# Shaping a minibinder for ribosomal protein bS6

The target is bS6, a protein of the small ribosomal subunit, from a candidate division WOR-3 bacterium. The site is a largely hydrophobic stretch of β-sheet, bordered by charged residues, loops and a helix.

Target sequence: MKKYELAVIIDGNLNEESVNKIRQELTENLTGYGATVTETKIERRAFAYPIRKQREGTYLFINFYAPPTTPENLRRDLLHREELLRIAIFRLPEKNAAQTNENEKTTSVPSV

Starting binder, 84 residues: GEEEEEEEEEEEEEIRRNKEFLMYVLERKIEKVYGEPLSEAERERLEEFMEKNPWLREAMKSGGKVHLIDIEELLEEYEEFLSQ

This is the structural model for those sequences.
């Protein structure tokens, strides 16, 4: 399992009901790929430049844990959705207790 | 001619829209990873990094069909950039 965030801009002409439907559909798609959704957030934001003559849009962020095959499946499914103006999938860092201990151990040893 | 200029303008607008999108989402990611908001100076450094980093420049040109971005690798390059 790997940690990811899906970030999308939804067509600004869509109302709140349609935005929530998209959120539900994307969450169901992710769950179908074996993902565990941990957080979703919706933000309205003005664009610095118009997108398709729209000056505002809705950002949807979905954080999830999923198998490494999930980003490719998700990208493939989302490319056909015209209501999604921009799409990005981020693989997020995962903290590892071994990595943290190694850093502390290394820092303590050389200075003594 | 004129047709080539119009295509170049549309491409430049697309790149600017992608940059705005990527800048915002990366800023949020960095703030979430570090646990603190970016200062104005740090935001300016992030923008400079995005323009100089080959991966981010390519992502900006790809439009809304963005490739998978590994934040851990990107942050390593960002921190190295800041140390220079």
């Amino acid at each position: 399992m790997k940690k990811y965030e899906l970030a999308v801009i939804i067509d600004g002409n869509l109302n709140e009901e349609s935005v929530n439907k998209i959120r539900q559909e994307l969450t169901e798609n992710l769950t179908g790929y074996g993902a565990t959704v941990t957080e979703t957030k919706i933000e309205r934001r003005a664009f610095a430049y118009p997108i398709r003559k729209q000056r505002e849009g809705t950002y949807l962020f979905i954080n999830f844990y999923a198998p490494p095959t999930t980003p490719e499946n998700l990208r493939r499914d989302l490319l056909h959705r015209e209501e999604l103006l921009r799409i990005a999938i981020f693989r997020l860092p995962e903290k590892n207790a071994a990595q943290t201990n190694e850093n502390e151990k290394t820092t303590s040893v050389p200075s003594v | 001619g004129e047709e080539e200029e119009e295509e170049e303008e549309e491409e430049e607008e697309e790149i600017r829209r992608n940059k705005e999108f990527l800048m915002y989402v990366l800023e949020r990611k960095i703030e979430k990873v570090y646990g603190e908001p970016l200062s104005e100076a740090e935001r300016e450094r992030l923008e400079e990094f995005m323009e100089k980093n080959p991966w981010l420049r390519e992502a900006m040109k790809s439009g809304g069909k963005v490739h998978l971005i590994d934040i851990e690798e990107l942050l390593e390059e960002y921190e190295e950039f800041l140390s220079q």

All structures and outcomes here come from computational predictions assessed at the interface, and none is measured. Changes are always to binder residues, and each variant builds on the best design so far.

## R28->K and E72->D

R28, in the binder's first helix, forms salt bridges with target E5 and E43, while E72, in its fourth helix, touches target P93. When lysine and aspartate are modeled there, the complex is about as stable as before. K28 makes no lasting contact, so those bridges may add little, perhaps because nearby target K41 repels the arginine.

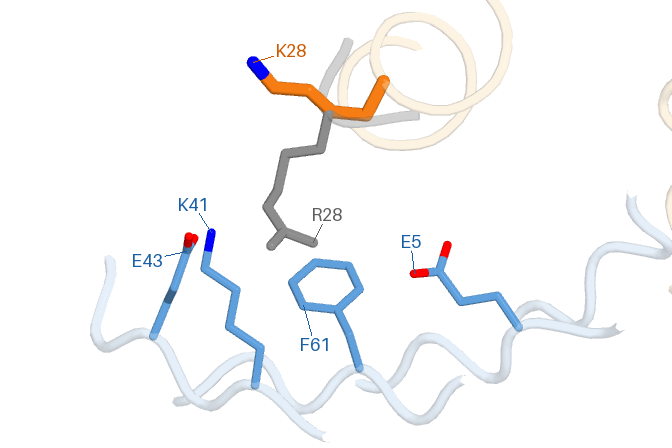
R28->K, with the old side chain gray, the new one orange, and target E5, K41, E43 and F61 blue. Throughout, dashed lines are the polar contacts of just the one model drawn; some don't hold up in repeat predictions, and the text doesn't count them.

## R17->K, L26->A and L68->F

In the first helix, R17 touches target Y49 and I51, and L26 touches target F90. L68, on the binder's strand, meets target Y4, P71 and I89. With these changes, engagement will likely be preserved. K17 shifts to target F47, A26 only grazes target F90, and F68 trades target Y4 for R91. Gains may offset losses.

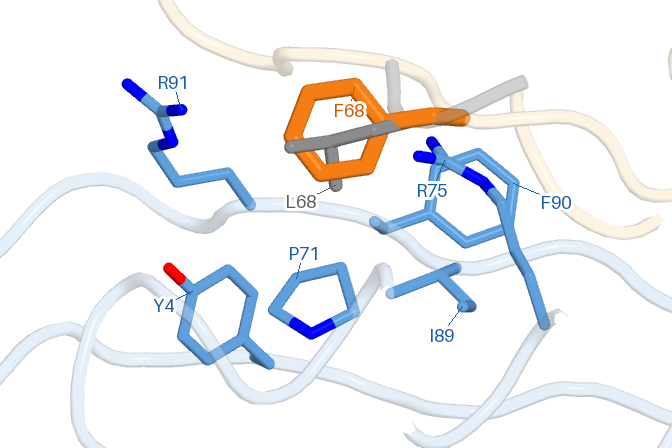
L68->F near target Y4, P71, I89 and R91.

## R16->K, E20->I and L68->F

L68 changes again, now with R16, which touches target Y49, and E20, which hydrogen-bonds to the backbone of target A48. The model suggests essentially unchanged binding. I20 loses that bond but joins K16 against target Y49, where nonpolar contact may compensate.

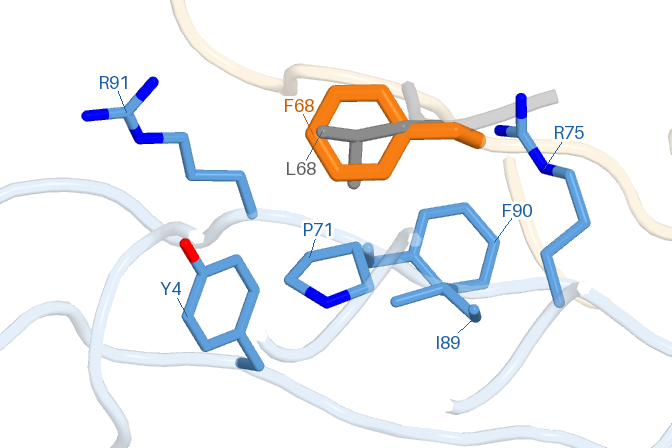
L68->F among target Y4, P71, I89 and R91.

## V25->Y and K29->R

V25 rests against target F61 and F90, and K29 pairs with target E5. Modeling tyrosine and arginine leaves the complex largely unaffected. R29 keeps the salt bridge and Y25 hydrogen-bonds to target E5, but binder F21 and L26 lose contacts, perhaps displaced by the larger ring.

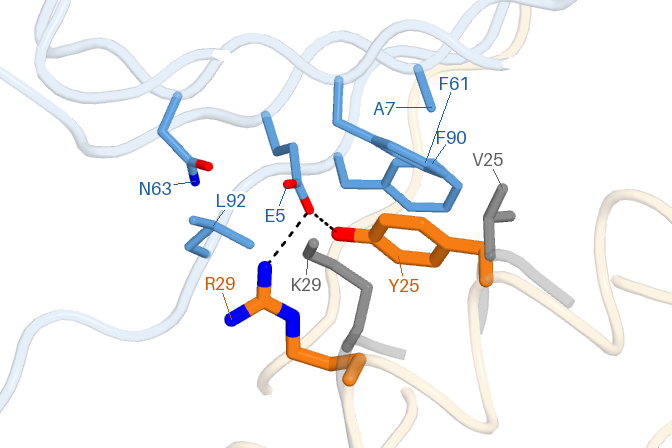
V25->Y and K29->R beside target E5, F61, F90 and L92.

## Y24->E, K65->E, V66->F and E72->L

Y24 hydrogen-bonds to target E43 and lies against target R45, Y59 and F61. K65, V66 and E72 touch target L79, I87 and P93, respectively. If the binder takes on these changes, engagement will likely be impaired. The binder cannot be placed reliably, so its new contacts are unknown. Replacing a ring with an acid near target E43 is one plausible cause.

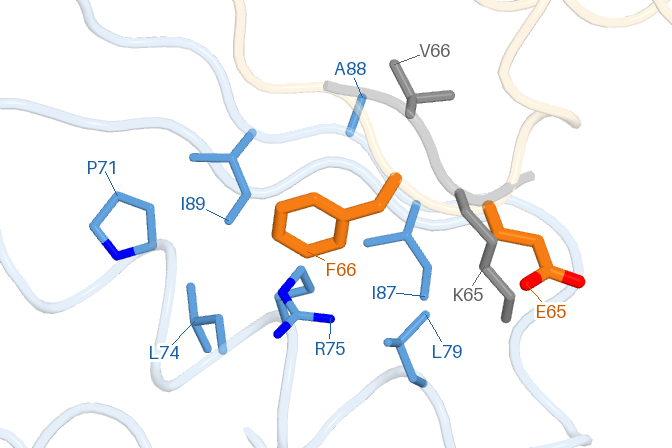
V66->F and K65->E near target R75, L79 and I87.

## F21->Y and L26->N

F21 nestles among target A7, I9, Y59, R86, I87 and A88, and L26 leans on target F90. The modeled complex suggests that this pair loosens binding. Y21 hydrogen-bonds to the backbone of target A88 but loses target A7, Y59 and I87, while N26 hardly reaches target F90. Both changes probably add polarity where nonpolar surface fits better.

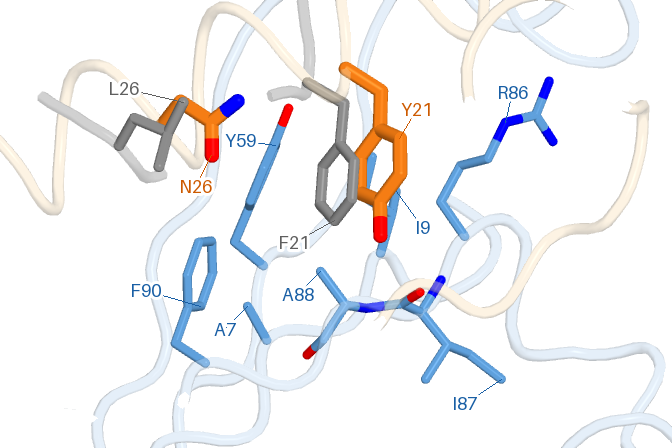
F21->Y and L26->N with target I9, R86, A88 and F90.

## H67->F and I71->M

H67, on the strand, only brushes target I89. I71, in the fourth helix, touches target F90, R91 and P93. When these changes are modeled, the complex is stabilized, and both are carried forward as the first departures from the start.

F67 touches target A88 and forms backbone hydrogen bonds with target I87 and I89. M71 keeps a backbone bond to target R91 and reaches target L92. A side chain can influence backbone pairing, and phenylalanine may help the strand settle along the target's sheet.

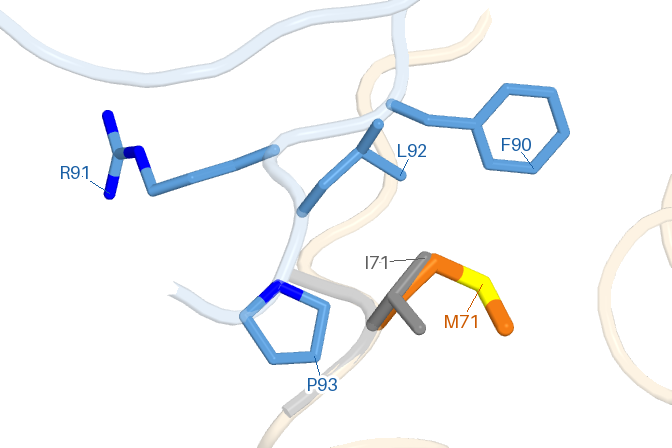
I71->M beside target F90, R91, L92 and P93.

## G63->P and L68->I

G63 sits in a loop without steady target contact, and L68 now touches only target I89. With proline and isoleucine, engagement is expected to stay about the same, so neither is kept. P63 stays off the target, and I68 adds target P71, apparently too little to matter.

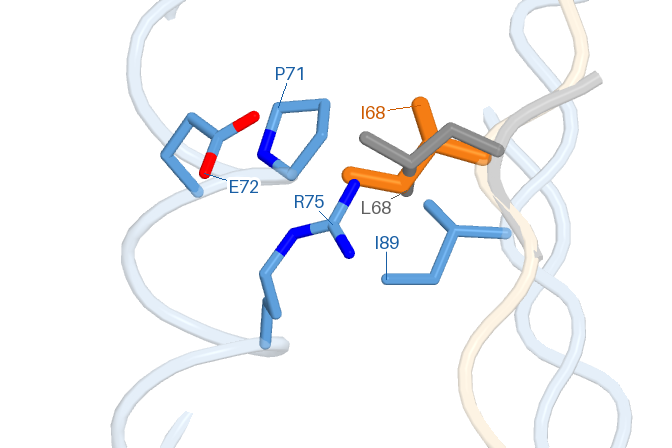
L68->I near target P71, R75 and I89.

## K29->I, V33->I and L68->I

K29 bridges to target E5 and touches target F90, V33 has no lasting contact, and L68 meets target I89. The model suggests tighter binding, and all three changes are kept. I29 gives up the bridge but adds target L92, I33 reaches target P93, and I68 adds target P71 and R75. Broader hydrophobic coverage plausibly outweighs the lost charge pair.

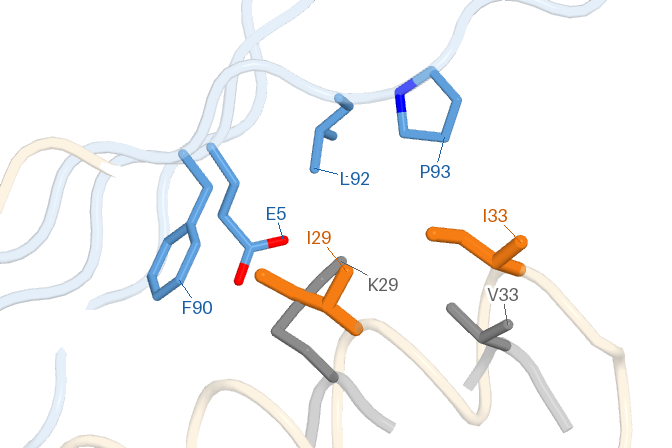
K29->I and V33->I with target E5, F90, L92 and P93.

## E36->R, G63->P and I69->V

Loop residues E36 and G63 lie off the interface, whereas I69 pairs its backbone with target I89 and R91 and touches target F90. When modeled, the changes leave stability about level and are set aside. V69 keeps the same contacts, probably because valine is also β-branched and suits a strand.

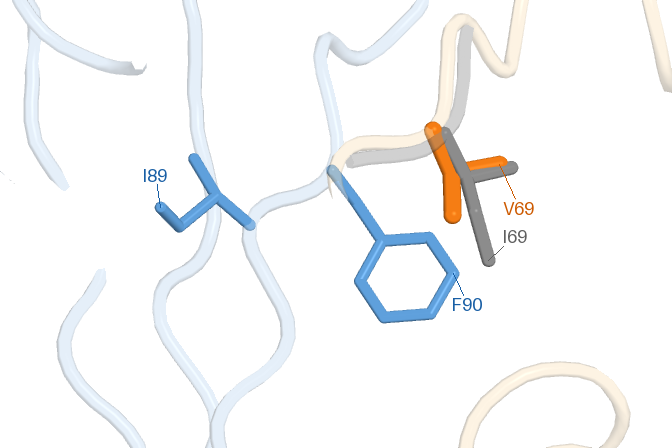
I69->V beside target I89 and F90.

## V25->T and L74->V

V25 touches target A7 and F90, and L74 has no steady target partner. Engagement will likely be preserved, and the best design so far stands. Threonine resembles valine in shape, which may explain why T25 holds both contacts.

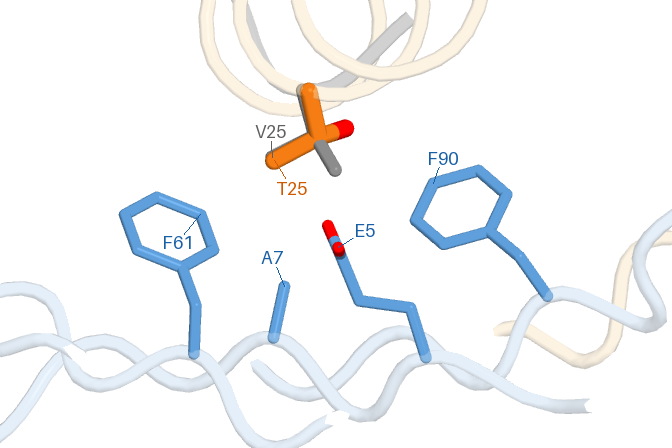
V25->T among target E5, A7, F61 and F90.

## R16->L, R17->K, F21->D and M71->E

R16 and R17 meet the target loop around Y49, F21 fills the patch around target I9, and M71 touches target F90 and L92. The model suggests much looser binding and yields no trustworthy arrangement. Burying a charge is costly, so D21 and E71 are the likeliest causes, though neither is tested alone.

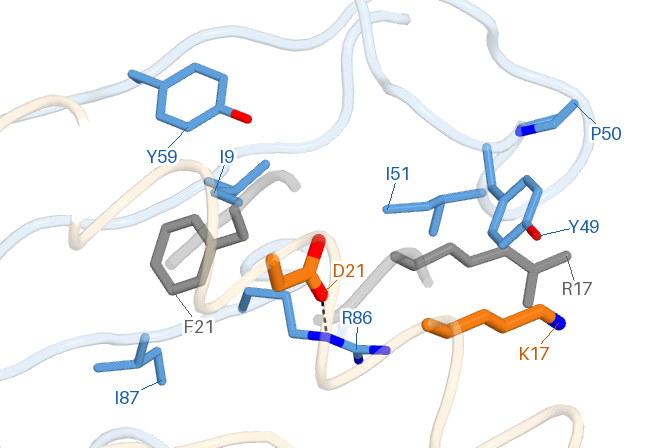
F21->D and R17->K near target I9, Y49, Y59 and R86.

## R17->E, V25->T, K32->R and I69->V

R17 lies along target Y49, P50 and I51, K32 bridges to target E5, and V25 and I69 both touch target F90. When these changes are modeled, the complex is stabilized, and all are kept.

E17 forms a salt bridge with target R86 and hydrogen-bonds to the backbone of target R52, while R32 switches to target E39. Since T25 and V69 appeared earlier in neutral variants, positions 17 and 32 are the likelier contributors.

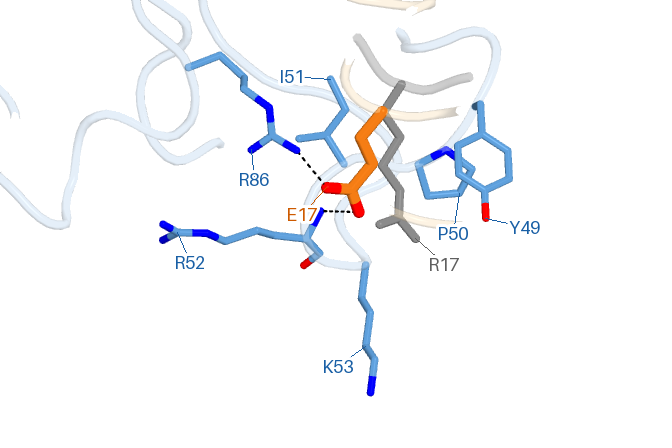
R17->E with target Y49, I51, R52 and R86.

## R16->N and E17->Q

R16 touches target Y49, and E17 holds its bridge to target R86. With two neutral amides, engagement will likely be enhanced, and both are carried forward. N16 still touches target Y49, and Q17 hydrogen-bonds to target R86 and the backbone of target P50. Binder E20 regains target Y49, although binder positions 14 and 17 lose their bridges. A good fit to this loop may matter more than charge pairing.

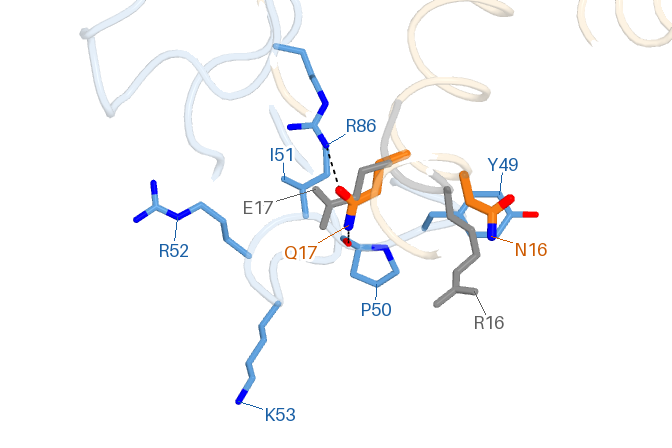
E17->Q and R16->N beside target Y49, P50, I51 and R86.

## E13->R, I15->Y, L26->M and G63->P

Of these residues, only L26 steadily contacts the target, at F90. The modeled complex suggests tighter binding, and all four changes are kept. M26 retains that contact, and the others remain off the target. Binder K65 gains target L85 and R86, and binder E72 gains a backbone bond to target R91. The changed residues' own contacts do not explain the improvement, which may be indirect.

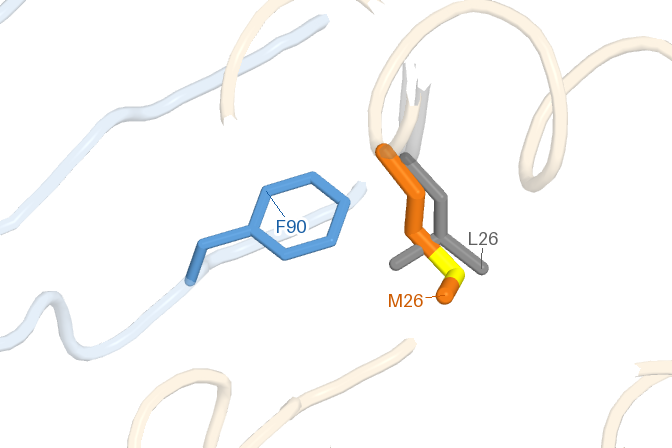
L26->M beside target F90.

## E72->G and Y78->F

Binder E72 touches target P93 and holds target R91 through a salt bridge and a backbone bond, while Y78 makes no steady contact. When modeled, these changes leave the complex about as stable and are not adopted. G72 scarcely meets either partner, suggesting that these contacts are dispensable.

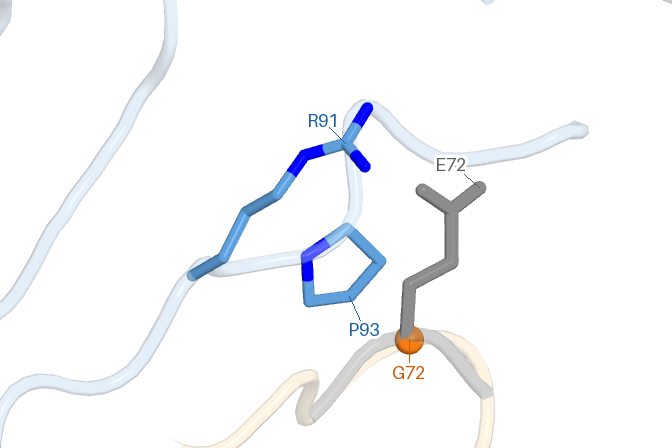
E72->G near target R91 and P93.

## What bS6 wants from a binder

The best design overall is the variant that adds E13->R, I15->Y, L26->M and G63->P. It is predicted to bind far better than the start, with a confidently modeled interface.

Final sequence: GEEEEEEEEEEEREYNQNKEFLMYTMERIIERIYGEPLSEAERERLEEFMEKNPWLREAMKSPGKVFIVDMEELLEEYEEFLSQ

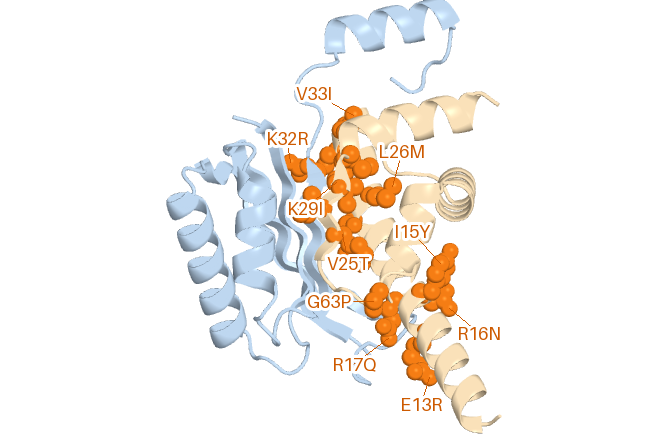
The final complex, with the target pale blue, the binder pale orange, and side chains that differ from the start as orange spheres.

The predictions favor a helix that lays F21 and Y24 on the target's sheet, with nonpolar residues at 26, 29 and 33 covering target F90, L92 and P93. Beside it, they favor a strand whose F67 and β-branched residue 69 pair with the target backbone from I87 to R91, followed by a hydrophobic residue at 71. Neutral amides at binder positions 16 and 17 suit the region around target Y49 and R86.

Binder positions 25, 28, 68 and 72 appear tolerant, and individual salt bridges often seem expendable. The predictions argue against adding polarity or charge at the hydrophobic anchors, since every variant that weakens modeled binding does so at binder F21 or Y24, always alongside other changes.